Designing a minibinder for a SnoaL-like protein

The target is a bacterial SnoaL-like domain-containing protein.

Target sequence: MTTSAGRSDWTDAFETKSSTAFGAAFAEDVVLEASVLRHPVTGREKVARVLETASGIYESLTFTNQVSDGDRTYLEWDAVALDGIEMQGVTVLTRNGDGLVVGAAIHHRPLDAALAFSAEMARRTSGVVDAEFFASA

Starting binder sequence: SSEIAGLQFMLMIMQQAFEGMQERLKKGGAKDPEKLKKIMKDMQEMMSELQKMLEEAEEKEKKEKEAAQ

Predicted structure:
């Protein structure tokens, strides 16, 4: 009889593997800027944690257009989050000479949705990013 | 669903990085090609697993909608 550890073992293993592989997409000196952040966040681990947290807030996400110019890619998207709030945005990814993401800029609209998203981010990243980084602080 | 959206978000970012690394290897401009290949292999394995999860979540949602009609 093959016994997997309890329910949380698969979930825990996935979260650990996902976070490590996701972080590998970024340069060590990556900088994240966003409508929902008062200050840039720097560094592979912290940026990956922040983006991973943000990914869990969306209830739906649809990429609507993509344009690349050299090492820059512009991704337009529509989303729903925060119990039905509609929002839109543009994510600009900049890659370095090895193709790793060295810059990310995430622009949210409309204003009220961005503020609500920022407040939820502050709640979810407590202990990882200072609350000063978010609108609700 | 939050699972579908989260997977789509992470996969898109990983895909952009993977494509960029792949292009760099093909053109011969990478500083450390062997390190880059290892990163790409690990990312590709995770992306494959996330894609399977995404497909399963999408199929479950489709079946639930069909059952409700």
């Amino acid at each position: 009889m093959t016994t997997s550890a309890g329910r949380s073992d698969w979930t825990d293993a996935f979260e650990t593997k996902s976070s490590t592989a996701f972080g590998a997409a970024f340069a060590e000196d990556v900088v994240l800027e966003a409508s929902v952040l008062r200050h840039p966040v720097t560094g592979r681990e912290k940026v990956a944690r922040v983006l991973e947290t943000a990914s869990g807030i969306y209830e739906s996400l649809t990429f609507t257009n993509q344009v690349s110019d050299g090492d820059r890619t512009y991704l337009e998207w529509d989303a729903v989050a925060l119990d039905g709030i509609e929002m839109q945005g543009v994510t600009v990814l900049t890659r370095n000479g090895d193709g790793l993401v060295v810059g990310a800029a995430i622009h949210h609209r409309p204003l009220d949705a961005a503020l609500a998203f920022s407040a939820e981010m502050a709640r979810r990243t407590s202990g990882v990013v200072d609350a000063e980084f978010f609108a609700s602080a | 669903s939050s699972e579908i959206a989260g997977l789509q978000f992470m996969l898109m970012i990983m895909q952009q990085a993977f494509e960029g690394m792949q292009e760099r290897l093909k053109k011969g401009g990478a500083k450390d090609p062997e390190k880059l290949k290892k990163i790409m292999k690990d990312m590709q394995e995770m992306m494959s697993e996330l894609q399977k999860m995404l497909e399963e979540a999408e199929e479950k949602e489709k079946k639930e909608k069909e059952a409700a009609q």

Every structure and every effect on binding described here is a computer prediction, with nothing measured.

1. If you make A5F, I13V and K31P in the starting binder, our first template, what happens to predicted binding? It falls sharply. In the template, A5 lies against target Y58 and S60, I13 meets target F22 and F26, and loop residue K31 grazes target D98. The candidate has no reliable placement, and no mutation can be singled out.

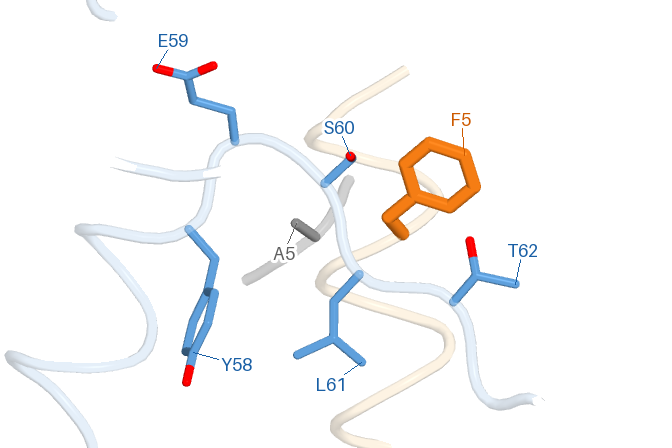
A5F near target Y58, S60 and L61, with the old side chain gray, the new one orange and target residues blue. Here and below, any dashes link polar atoms that lie close in one sampled model; the description keeps to bonds found in a majority of the models.

2. How is M21Y expected to compare with the template? Far worse. Binder M21, in the first helix, rests on target G99 and L100, and with tyrosine the model cannot dock the binder convincingly. A rigid ring may fit poorly where a flexible, nonpolar chain can settle.

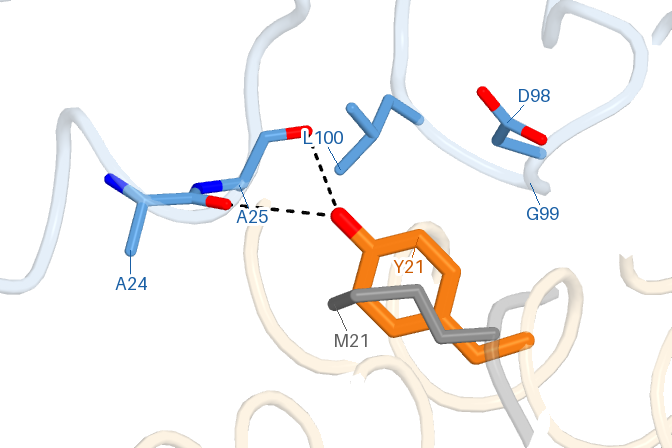
M21Y beside target A25, G99 and L100.

3. Are A5Y, F9Q and E49W bad news for predicted binding? Yes, it declines. Binder F9 gives up target L51, S55 and L61, while the polar Q9 meets target F63 and hydrogen-bonds to T91. Binder Y5 trades target Y58 for E59, and W49 replaces a salt bridge to target K17 with contact to F14. Any of these exchanges could contribute.

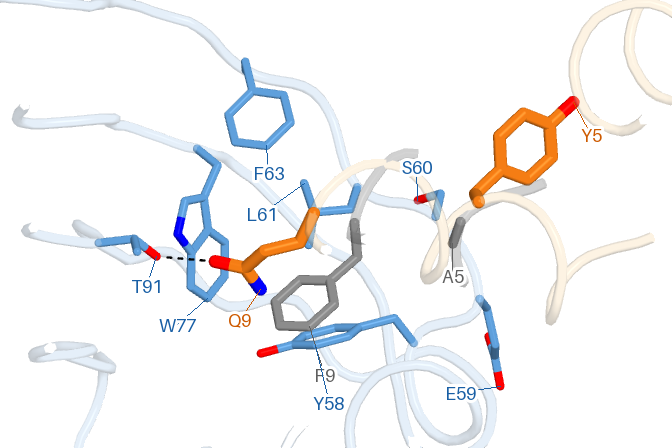
F9Q and A5Y among target Y58, S60, L61, F63 and T91.

4. What would you anticipate from A17E, A30E and L50K? A large predicted decline, with no dependable binding position. Binder A17 and L50 originally touch target A25 and F14, while A30 has no steady partner. Putting charges into those nonpolar contacts is a plausible cause.

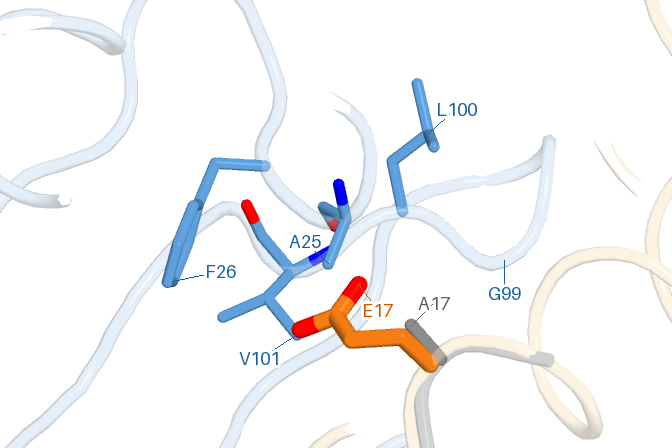
A17E near target A25, F26 and V101, with the candidate laid onto the template's pose.

5. Where should S1V, Q16R and M21E leave binding relative to the template? Probably much weaker, and the complex becomes uncertain. Binder S1 bonds to target E59 through its backbone, which valine could also do. The likelier culprits are the new charges, replacing Q16's hydrogen bond to target T73 and M21's nonpolar contact with target L100.

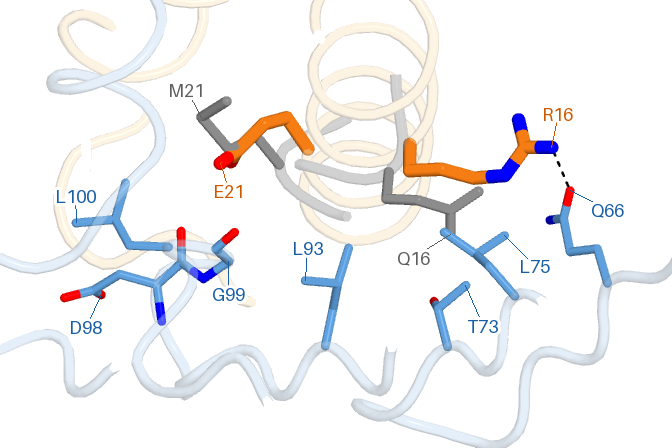
Q16R and M21E with target T73, L93, G99 and L100.

6. Do I13V, A17I and R24Y harm predicted binding? Yes, greatly. The shorter binder V13 keeps target F22 but loses F26, and the bulkier I17 shifts from target A25 to V101. Binder Y24 keeps arginine's hydrogen bond to the target G97 backbone and adds one to N96. Elsewhere, binder F9 and M12 lose target L51 and L75, so gains at the loop may not repay lost hydrophobic contact.

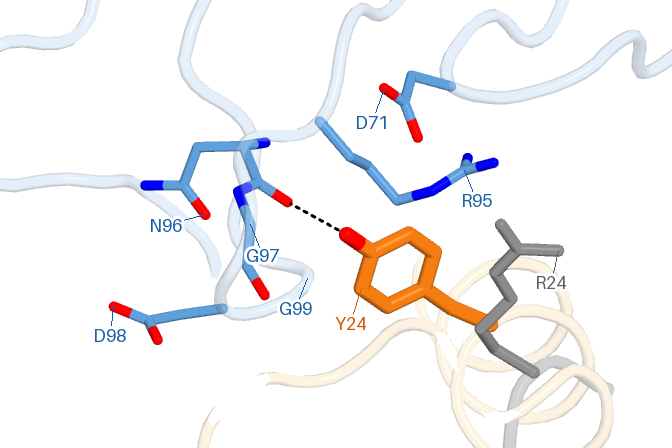
R24Y beside target N96, G97 and D98, with the old binder laid onto the new pose.

7. If you try S1Y, A17S and M53W, what does the model predict? Much poorer binding, without a trustworthy arrangement. The template's S1 pairs with the target E59 backbone, A17 touches target A25, and M53 touches target F14. Added bulk or a hydroxyl at a nonpolar contact could be responsible.

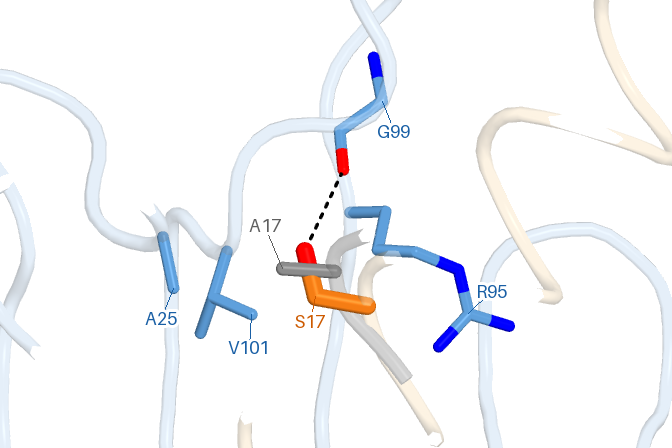
A17S near target A25, G99 and V101.

8. What is the expected result of I13F? Better binding. Binder F13 retains target F22 and F26 and also reaches L51 and L93, suggesting that the ring fills a hydrophobic pocket more completely than isoleucine. Binder S2 gains a hydrogen bond to the target Y58 backbone, and Q16 gains one to target R95. This candidate becomes the template.

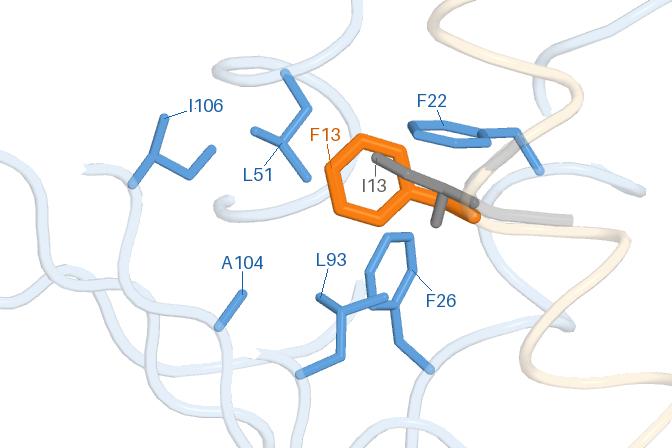
I13F among target F22, F26, L51 and L93.

9. Is M10A a setback for predicted binding? Yes, a large one. Binder M10 stretches across target F14, F22, E52 and S55, whereas alanine reaches only F22. Binder S2 also loses its hydrogen bonds to the target backbone. The long side chain seems to cover surface that a methyl group cannot.

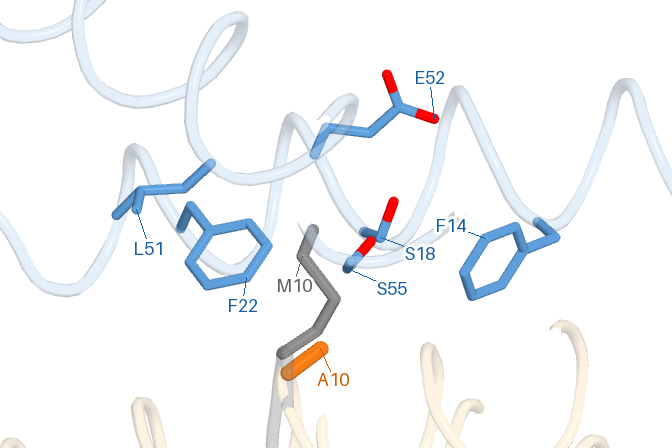
M10A with target F14, F22, E52 and S55.

10. What would you expect from F13L? A steep drop in predicted binding. Binder L13 still touches target F22 and L93 but no longer reaches F26 or L51. Leucine is also hydrophobic, so size and shape appear to matter in this pocket.

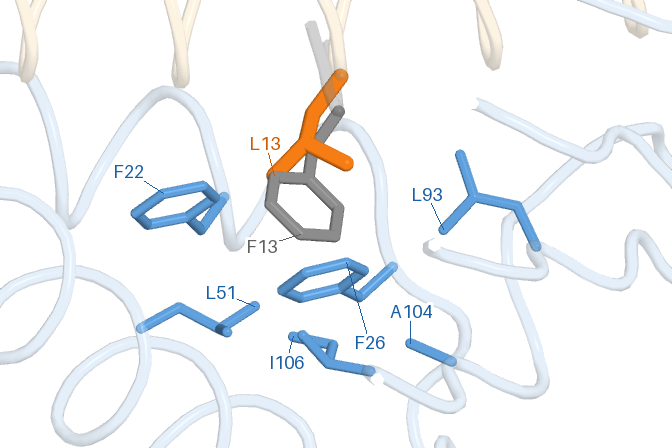
F13L among target F22, F26, L51 and L93.

11. How should R24L fare against the template? Far worse in the prediction, which finds no secure placement. Here binder R24 forms a salt bridge with target D71 and hydrogen-bonds to the backbone of target N96 and G97. Leucine can do neither, which probably explains the loss.

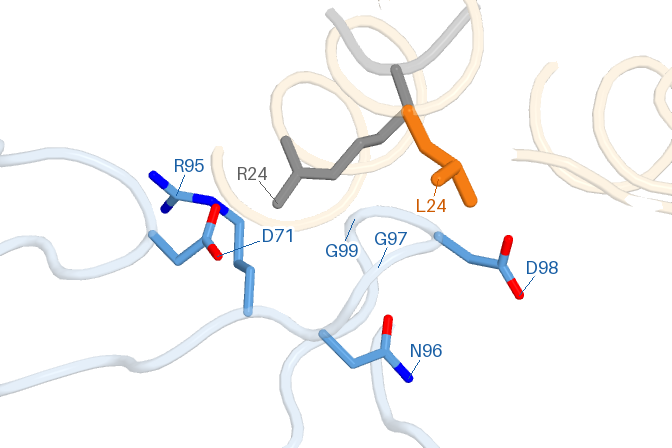
R24L near target D71, N96 and G97, with the candidate laid onto the template's pose.

12. Do Q8L, M10A and Q16V spell trouble for predicted binding? Yes, it weakens. Binder position 8 only brushes target L61 and F63 either way, and A10 again reaches just F22. Binder V16 exchanges hydrogen bonds to target T73 and R95 for nonpolar contact with T73, L75 and L93. The decline is milder than with M10A alone, so the other mutations may partly compensate.

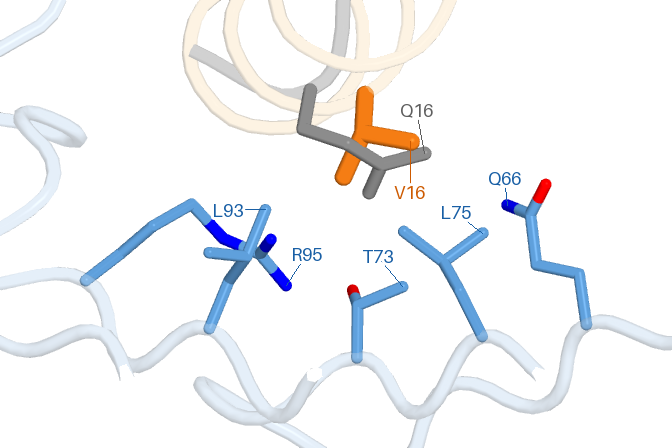
Q16V beside target T73, L75, L93 and R95.

13. If you introduce A5V, R24K and A30Y, where does predicted binding go? Up. Binder V5 keeps target Y58 and S60, leaves E59 and adds S55 and L61. Binder K24 preserves the salt bridge to target D71, though not arginine's backbone hydrogen bonds. In the binder's loop, Y30 rests against and hydrogen-bonds to target D98, which alanine only skimmed. Credit cannot be divided, and all three mutations enter the template.

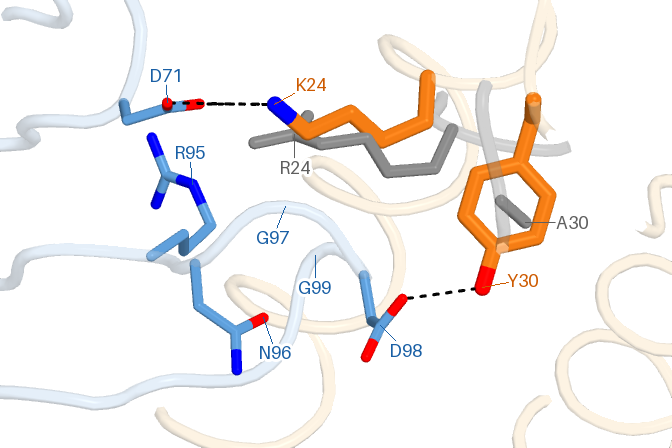
R24K and A30Y with target D71, G97, D98 and G99.

14. How is F13H likely to compare with this template? Far worse, with no convincing complex. Binder F13 is surrounded by target F22, F26, L51, L93 and V101. Histidine offers a ring, but a smaller, polar one that presumably suits this oily pocket poorly.

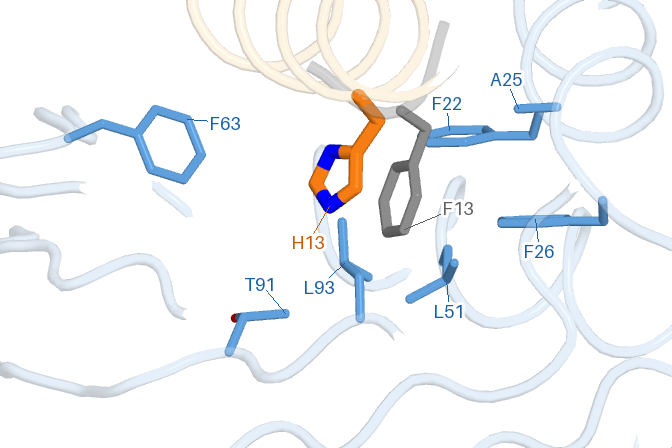
F13H among target F22, F26, L51 and L93.

15. Are M21R, E49A and L50K unwelcome for predicted binding? Yes, very. Binder R21 still touches target L100, but brings a charge to it. In the second helix, A49 loses the salt bridge to target K17, and K50 leaves that residue and hardly meets A21. Removing an acid and adding a lysine near target K17 may be electrostatically unfavorable.

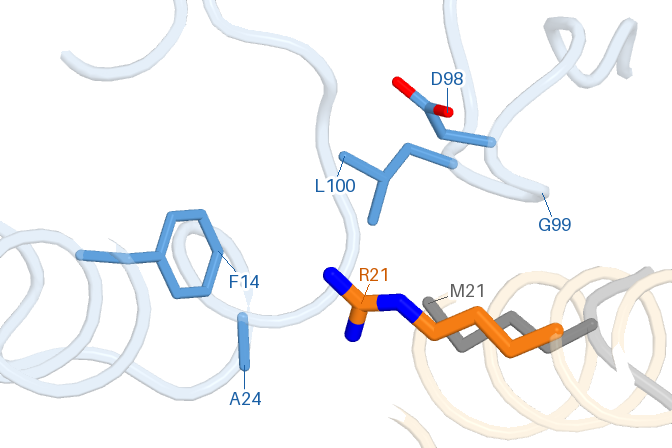
M21R near target D98, G99 and L100.

16. What outcome would you anticipate for V5I, K24I and L50K? Weaker predicted binding. Binder I5 loses target L61, I24 touches target D98 but forfeits the D71 salt bridge, and K50 again leaves target K17. Binder S1 and S2 also lose their hydrogen bonds to the target backbone, perhaps because isoleucine nudges the helix tip.

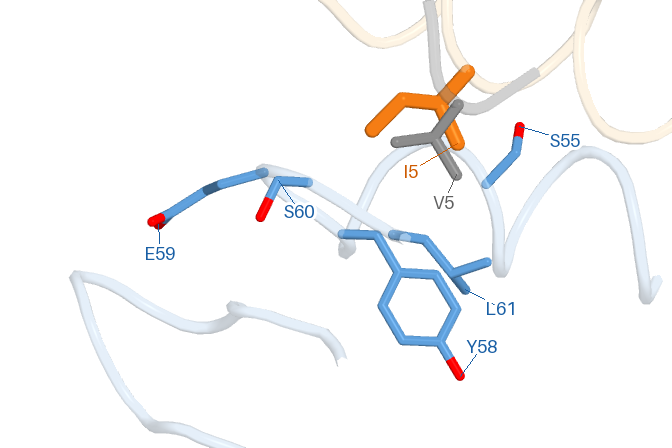
V5I beside target S55, Y58, S60 and L61.

17. What is the likely effect of M12Q relative to the template? A large loss, and the model no longer places the binder with confidence. Binder M12 lies against target F63, L75 and L93. Glutamine is similar in length, so its polar amide is the probable mismatch.

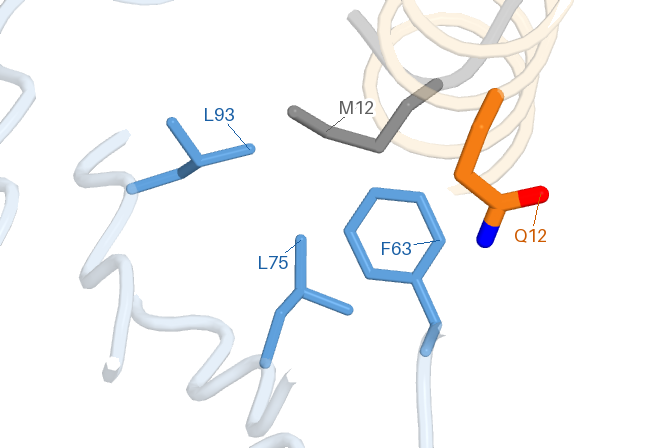
M12Q with target F63, L75 and L93.

The best design is candidate 13, carrying A5V, I13F, R24K and A30Y. It is predicted to bind far better than the starting binder, with a confidently modelled interface.

Final binder sequence: SSEIVGLQFMLMFMQQAFEGMQEKLKKGGYKDPEKLKKIMKDMQEMMSELQKMLEEAEEKEKKEKEAAQ

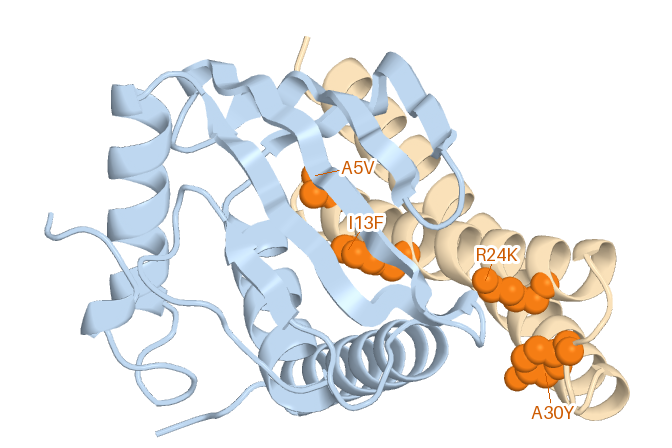
The final complex, with the target pale blue, the binder pale orange and side chains that differ from the start shown as orange spheres.

The predictions favor a hydrophobic face on the binder's first helix. The clearest preferences are phenylalanine at 13, in the pocket formed by target F22, F26, L51 and L93, and methionines at 10, 12 and 21, against target F14, F63 and L100 respectively. Around this core they favor a positive charge at binder 24, facing target D71.

Other preferences are less certain because the mutations came in groups: valine at binder 5, phenylalanine at 9, alanine at 17, tyrosine at 30 beside target D98, and glutamate at 49 with leucine at 50 beside target K17.

The predictions argue against smaller or polar residues at binder 13, trimming 10 to alanine, a polar group at 12, tyrosine at 21 and a purely hydrophobic side chain at 24. More tentatively, avoid aromatic rings at 5 and charges at 17, 21 or 50.